The target is a TfoX N-terminal domain-containing protein from unclassified Desulfobacterales: MKSEAVFEGLKDLAQKLGITVSEQNFRRLGVRAKSGFCIVKGKSMFLVDKQSAISEKIEILSSYLATLPTDHIYIIPAIRQRLQLAQKGGKGPESILQLEDSK

The starting binder is a nanobody, numbered sequentially along its chain: EVQLVESGGGLVQPGGSLRLSCTTSTSSITFNVMGWYRQAPGKQRELVASISVGGVTDYADSMKGRFTISRDNARNTVFLEMNNLTTEDTAVYYCNAFVIITAPRSVIYWGQGTQVTVSS

This is the structural model for those sequences.
Amino acid sequence: MKSEAVFEGLKDLAQKLGITVSEQNFRRLGVRAKSGFCIVKGKSMFLVDKQSAISEKIEILSSYLATLPTDHIYIIPAIRQRLQLAQKGGKGPESILQLEDSK
Amino acid sequence: EVQLVESGGGLVQPGGSLRLSCTTSTSSITFNVMGWYRQAPGKQRELVASISVGGVTDYADSMKGRFTISRDNARNTVFLEMNNLTTEDTAVYYCNAFVIITAPRSVIYWGQGTQVTVSS
């Protein structure tokens, strides 16, 4: 699959899990936002910097979704393979989803 | 101590209909996904249908067109409308609910199950 289709597939999976993926321009937010999971007014969201390269968007979203229990839902085989790679190949420094208070 | 309680199961003739309900012991949790699974004797538990808090549904291929899942988010209740039932739909039906607490912490809750028997 091409990268754009992979990212759309990951967003579709997130929707099935009740997570809204939101692409935001972090520079225009006026705070030091980080990509990652958050809860806003009781809604599960995953924030992604709109200006990130597509490969970075795929990596961070797939790494997060790979931590969730998905054995009970249908996932397109190409997307399931991506989740399996994210589980095995967390190759960078520890993937850290940090919730920071922003000023 | 979240508890899920299924109701609406029972004995029905082939071609009949049933409506399953699952209530939760709490209204303070918004579940990301609620769903129905079934297990026939000697078989593995399988997905029937699920529905996200945003209304996104997922059906096993064999259930499409016959079963409809819906939810009432305000009451933390999920429903399964089953139509045109056949003997192959005989199983214990389980409600489940999934919630994300924090990344990566999540919890899955299961009900005790309700028997559906389709027989002449």

All structures and effects described here come from computation, not experiment.

## Variant 1

D58→L/I100→M replaces the binder's CDR2 salt bridge to target K16 and a CDR3 residue resting against target I19 and F37. The variant is predicted to lose much of its affinity. No reliable pose emerges. Leucine cannot pair with lysine, and methionine is more flexible than isoleucine, so either could be responsible.

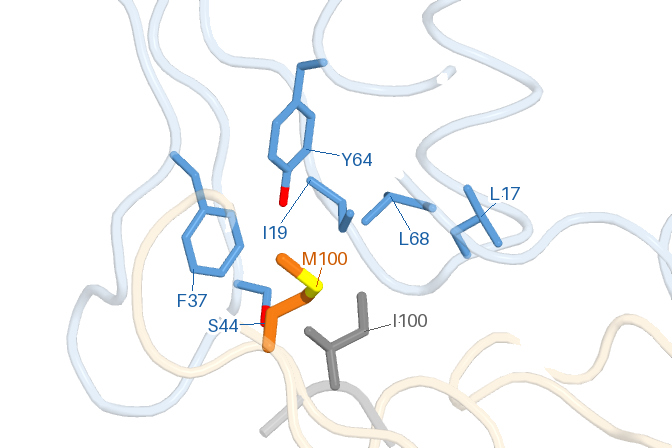
I100→M beside target I19 and F37, with the old side chain gray, the new one orange and target residues blue. Here and below, any dashes link polar atoms that lie close in one sampled model; the description keeps to bonds found in a majority of the models.

## Variant 2

V53→P/S106→A alters CDR2 and CDR3 residues that only brush target G18 and P69, respectively. This yields a binder expected to grip far less firmly than the starting design, with no dependable pose. Such faint contacts explain little, though proline may distort CDR2.

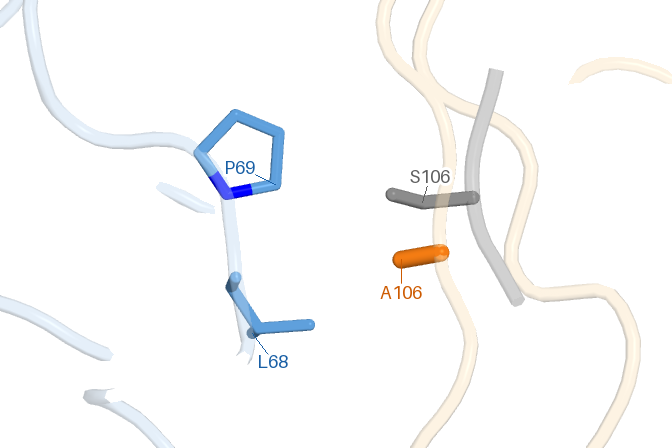
S106→A near target L68 and P69.

## Variant 3

In V56→L/F98→V, the CDR2 valine lies against target Q15 and K16, and the CDR3 phenylalanine against target P69. Predicted binding falls steeply, and the model cannot place the binder convincingly. Leucine may fit the target helix poorly, or valine may be too short to reach P69.

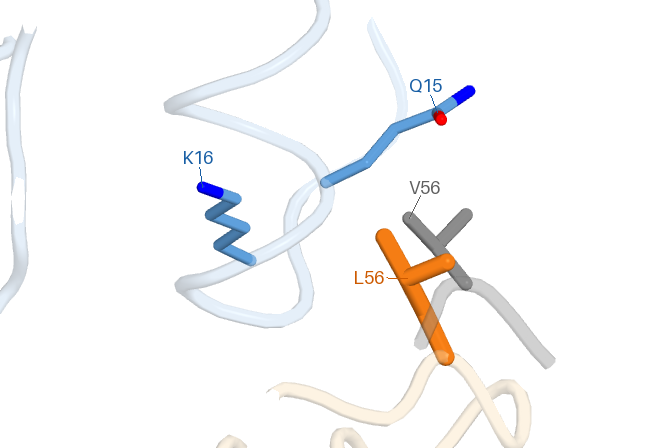
V56→L beside target Q15 and K16.

## Variant 4

V33→A/S52→T changes a CDR1 valine nestled against target L17 and a CDR2 serine grazing target Q15, K16 and G18. The computed affinity drops sharply, and the pose is uncertain. Alanine probably gives up hydrophobic contact, while threonine's extra methyl could crowd the helix end.

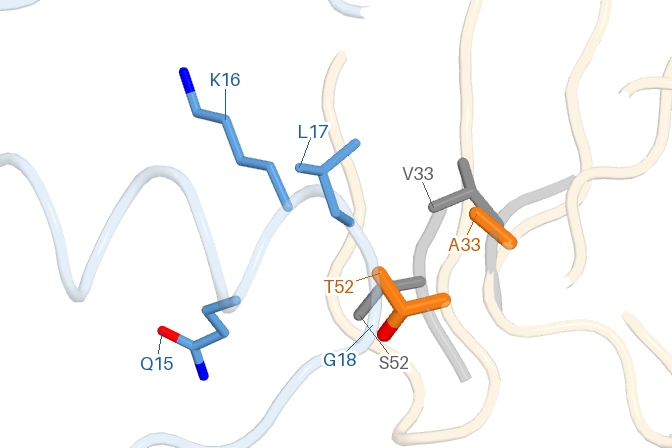
S52→T and V33→A near target Q15, K16, L17 and G18.

## Variant 5

N32→D/S106→N again changes the serine near target P69, along with a CDR1 asparagine that hydrogen-bonds to target S44 and the G18 backbone. The modelled grip is much weaker, with no credible pose. Aspartate has asparagine's shape but cannot donate hydrogen bonds, which may matter beside a backbone carbonyl.

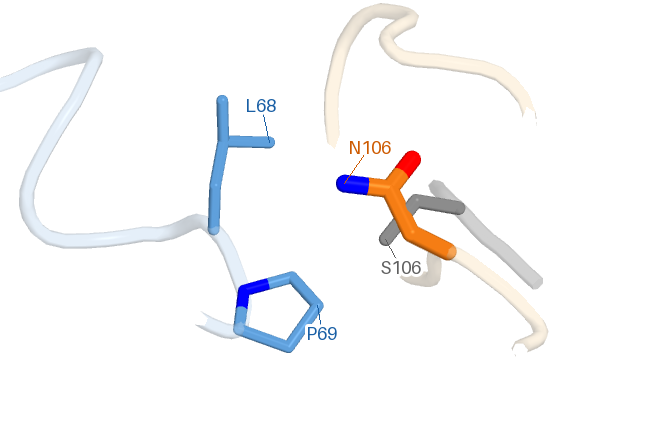
S106→N, laid onto the earlier pose, near target L68 and P69.

## Variant 6

V56→F/I100→W puts aromatics where valine meets target Q15 and K16 and isoleucine meets target I19 and F37. Predicted binding heads far downward, so the starting design remains the running best. The binder finds no settled position, perhaps because one or both rings are too bulky.

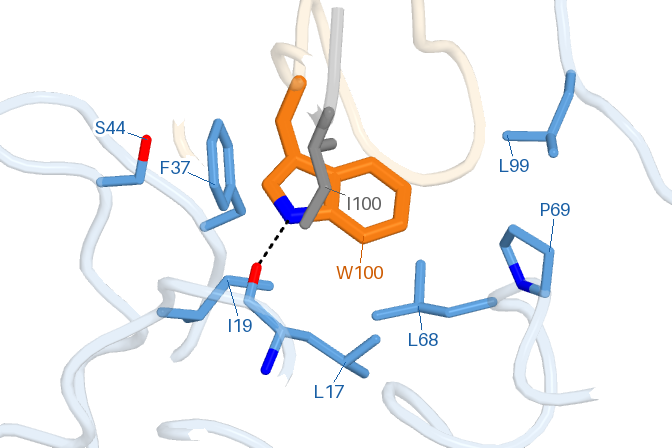
I100→W among target L17, I19, F37 and L68.

## Variant 7

S50→W/F98→M replaces a CDR2 serine that makes no stable target contact and the phenylalanine against target P69. The variant is predicted to gain affinity and becomes the running best, carrying both substitutions forward.

W50 lies against target K16, H72 and I73 and hydrogen-bonds to the H72 backbone, while M98 keeps the P69 contact. Binder N32 adds a hydrogen bond to the target L17 backbone and framework L47 meets target H72, although binder V56 leaves K16. The indole probably fills unused space while supplying a donor, but methionine's share cannot be separated out.

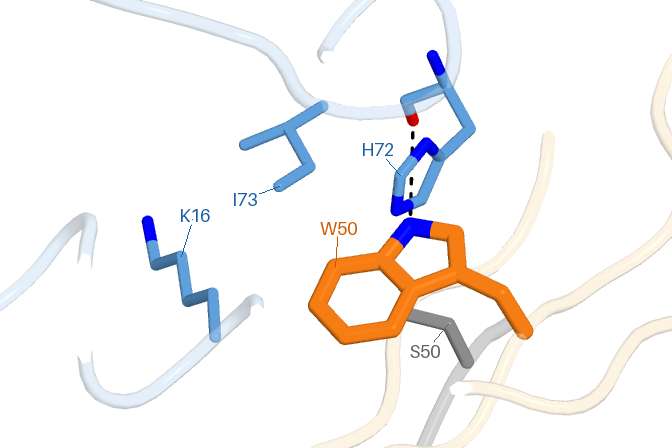
S50→W beside target K16, H72 and I73.

## Variant 8

P104→T/V107→M changes two CDR3 residues, a proline touching target T67 and a valine with no lasting target contact. It yields a binder predicted to hold more firmly, and this becomes the running best. Neither new side chain engages the target consistently, and binder A103 loses target Y64, so the contacts do not explain the gain.

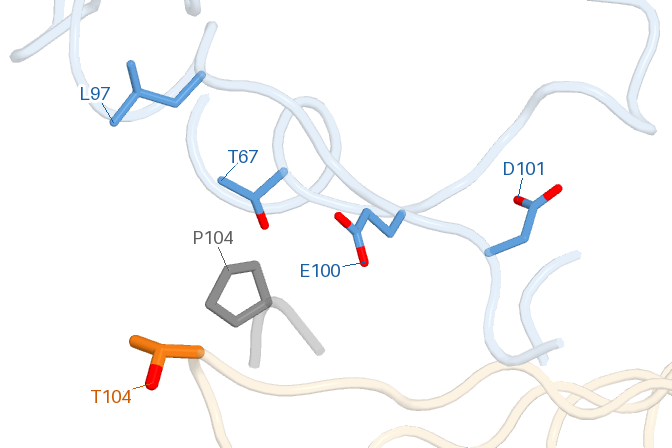
P104→T near target T67, L97, E100 and D101.

## Variant 9

In T102→Y/I108→P, both in CDR3, the threonine skims target F37 and Y64 and the isoleucine rests on target P69. Computed binding is far below the running best.

Y102 merely brushes F37, and P108 has no persistent contact. Binder S52 gains a hydrogen bond to the target Q15 backbone, the binder A103 backbone gains one to target Y64, and binder S106 reaches P69. These apparently fail to compensate, perhaps because proline both gives up the P69 contact and constrains the loop.

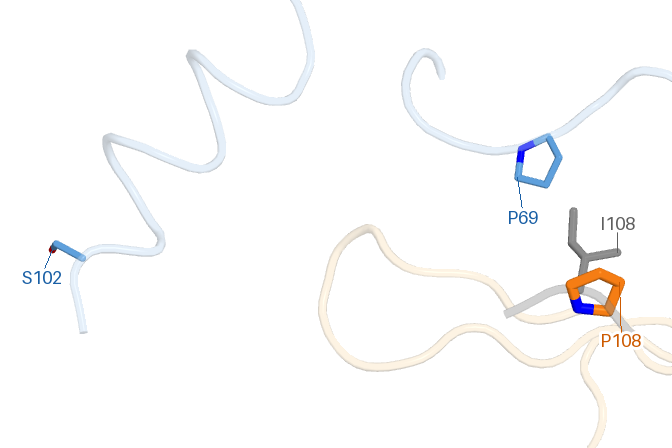
I108→P near target P69 and S102.

## Variant 10

V33→F/I108→F enlarges the binder residues that meet target L17 and P69, respectively. A large loss of affinity is predicted, and no trustworthy pose appears. Position 33 has now fared badly with both a smaller and a larger side chain, suggesting a snug fit, although each came with a second substitution.

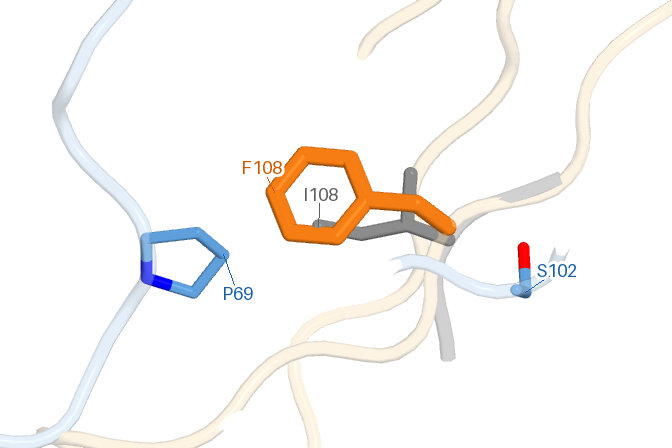
I108→F, laid onto the earlier pose, near target P69 and S102.

## Variant 11

W50→M/T102→I replaces the tryptophan spanning target K16, H72 and I73 and the threonine skimming target F37 and Y64. The resulting binder is expected to grip less firmly than the running best.

The pose shifts, with M50 retaining only I73 and I102 just grazing F37. Binder L47 loses target H72, while binder Y37 settles against it; binder S52 meets target K16 and hydrogen-bonds to the Q15 backbone. Methionine lacks the indole's breadth and donor, which plausibly accounts for the decline.

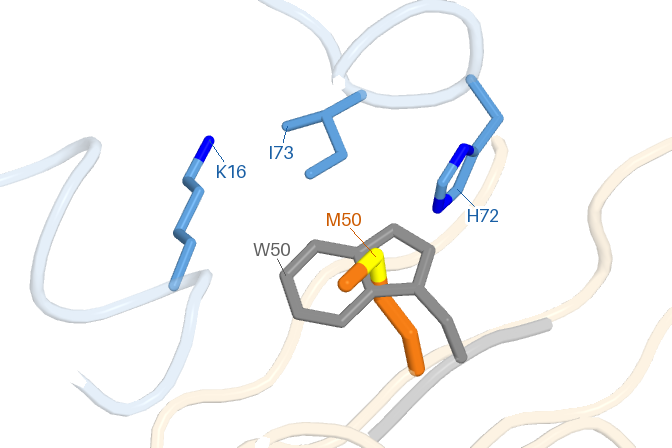
W50→M beside target K16, H72 and I73.

## Variant 12

N32→H/I108→W changes the isoleucine on target P69 and the asparagine now bonded to target S44 and the L17 and G18 backbones. Predicted binding drops a long way, leaving no convincing pose. Histidine can donate and accept hydrogen bonds, but its ring may not match the amide's geometry, and tryptophan may crowd P69.

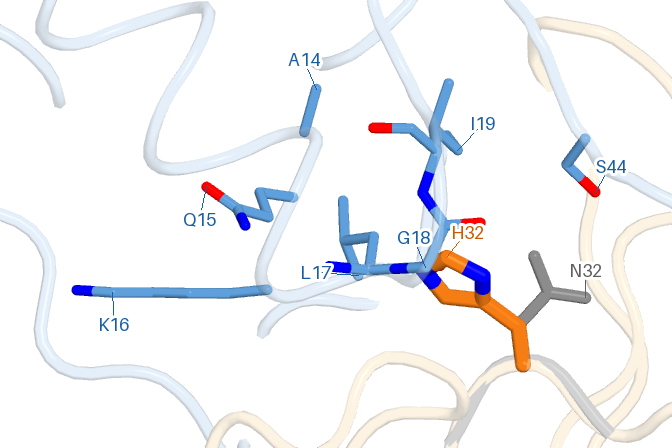
N32→H, laid onto the earlier pose, near target L17, G18 and S44.

## Variant 13

N32→R/I108→F revisits the asparagine held by target L17, G18 and S44 and the isoleucine against target P69. The variant is predicted to lose much of its affinity, and its placement is unreliable. Arginine probably overshoots these close partners, though the aromatic at 108 is again a suspect.

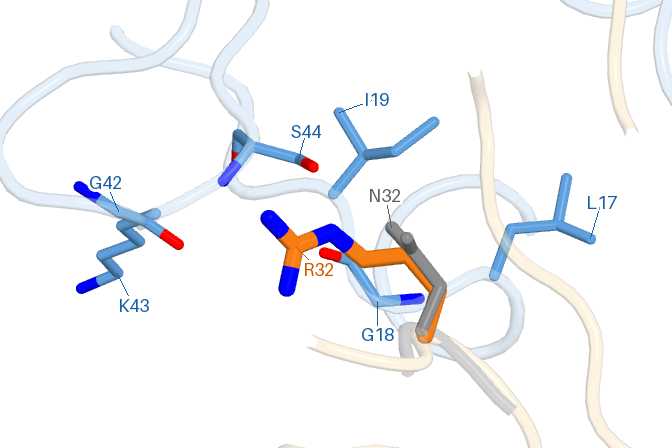
N32→R, laid onto the earlier pose, near target G18, K43 and S44.

## Variant 14

T102→S/I108→K trims the threonine beside target F37 and Y64 and puts a charge where isoleucine meets target P69. This yields a tighter modelled grip and a new running best, with both substitutions retained.

Binder S102 keeps the same light contacts, while K108 lies against P69 and also reaches target L99. Lysine's slender, flexible hydrocarbon stem may suit this surface better than a rigid ring, with its charge free to remain solvated. The serine could also contribute.

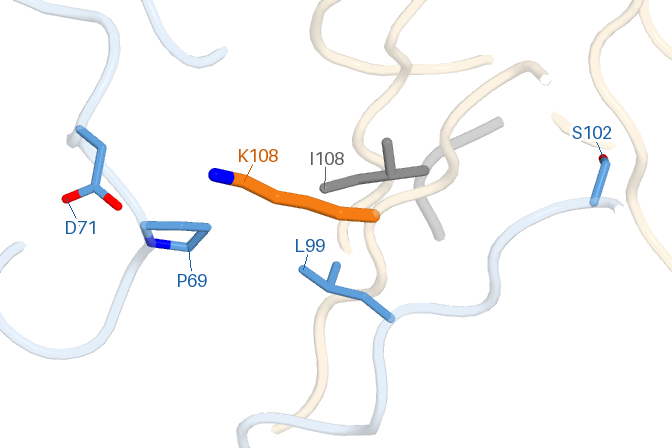
I108→K near target P69, D71 and L99.

## Variant 15

I100→M/S106→G replaces the isoleucine now contacting target I19, F37 and L68 and the serine at the edge of target P69. Computed binding turns sharply downward, without a well-defined pose. As with the earlier changes at 100, this hydrophobic patch may prefer isoleucine's compact, branched shape, though glycine could also loosen CDR3.

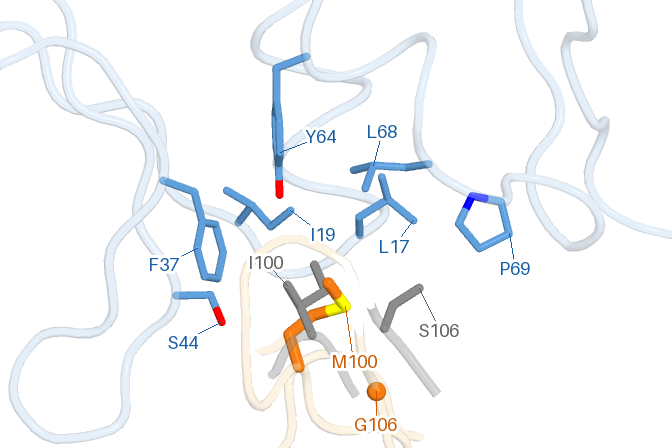
I100→M and S106→G near target I19, F37, L68 and P69.

## Variant 16

N32→A/W50→Q changes both the asparagine bonded to target L17, G18 and S44 and the tryptophan against target K16, H72 and I73. Predicted affinity falls far below the running best, and the model offers no dependable complex. Alanine cannot make the amide's hydrogen bonds, and glutamine probably covers too little surface to replace the indole.

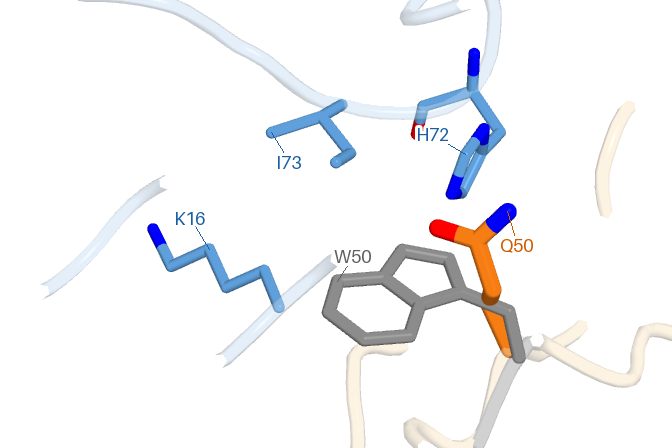
W50→Q, laid onto the earlier pose, beside target K16, H72 and I73.

## Variant 17

N32→D/S52→Q alters the asparagine linking target L17, G18 and S44 and the serine grazing target Q15, K16 and G18. The binder is expected to hold far less firmly, and its pose is unresolved. Losing the amide donor is again a likely cause, although glutamine may be too long for position 52.

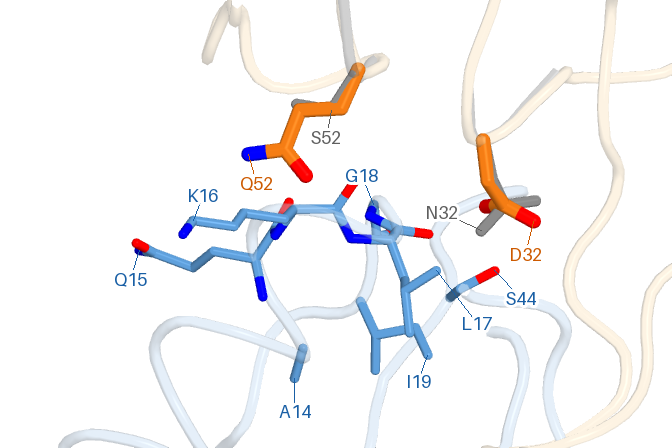
N32→D and S52→Q, laid onto the earlier pose, near target Q15, K16, L17, G18 and S44.

## The resulting design

The overall best is variant 14, carrying S50→W/F98→M/T102→S/P104→T/V107→M/I108→K. Its predicted binding is far better than the starting design's, with moderate confidence in the interface.

Its sequence is: EVQLVESGGGLVQPGGSLRLSCTTSTSSITFNVMGWYRQAPGKQRELVAWISVGGVTDYADSMKGRFTISRDNARNTVFLEMNNLTTEDTAVYYCNAMVIISATRSMKYWGQGTQVTVSS

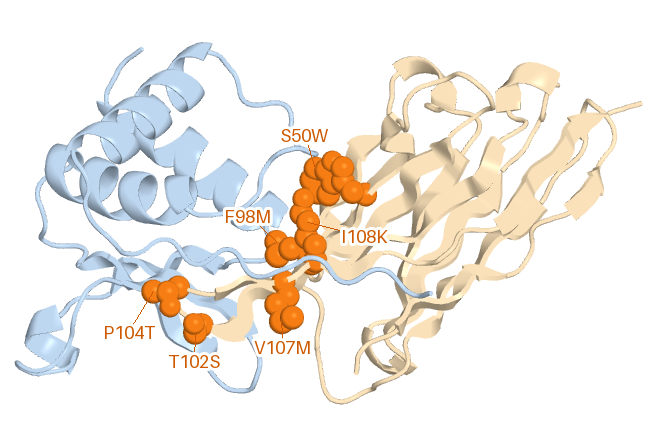
The whole final complex, with the target pale blue, the binder pale orange and the side chains that differ from the start as orange spheres.

## What this target wants

The predictions favor a broad aromatic with a hydrogen-bond donor at binder position 50, where tryptophan covers target K16, H72 and I73, supported by binder L47 against H72. They favor a small neutral amide at 32, bonding to target S44 and the L17 and G18 backbones; every variant replacing that asparagine fares far worse.

Compact, branched hydrophobic residues suit the neighboring surfaces, with binder V33 against target L17 and binder I100 against target I19, F37 and L68. At binder position 108, a long, flexible lysine reaches across target P69 and L99.

The predictions discourage aromatics at binder positions 33, 56, 100 and 108, proline at 53 or 108, and smaller replacements for W50. Because every variant pairs two substitutions, these preferences remain inferences, strongest where several different pairings agree.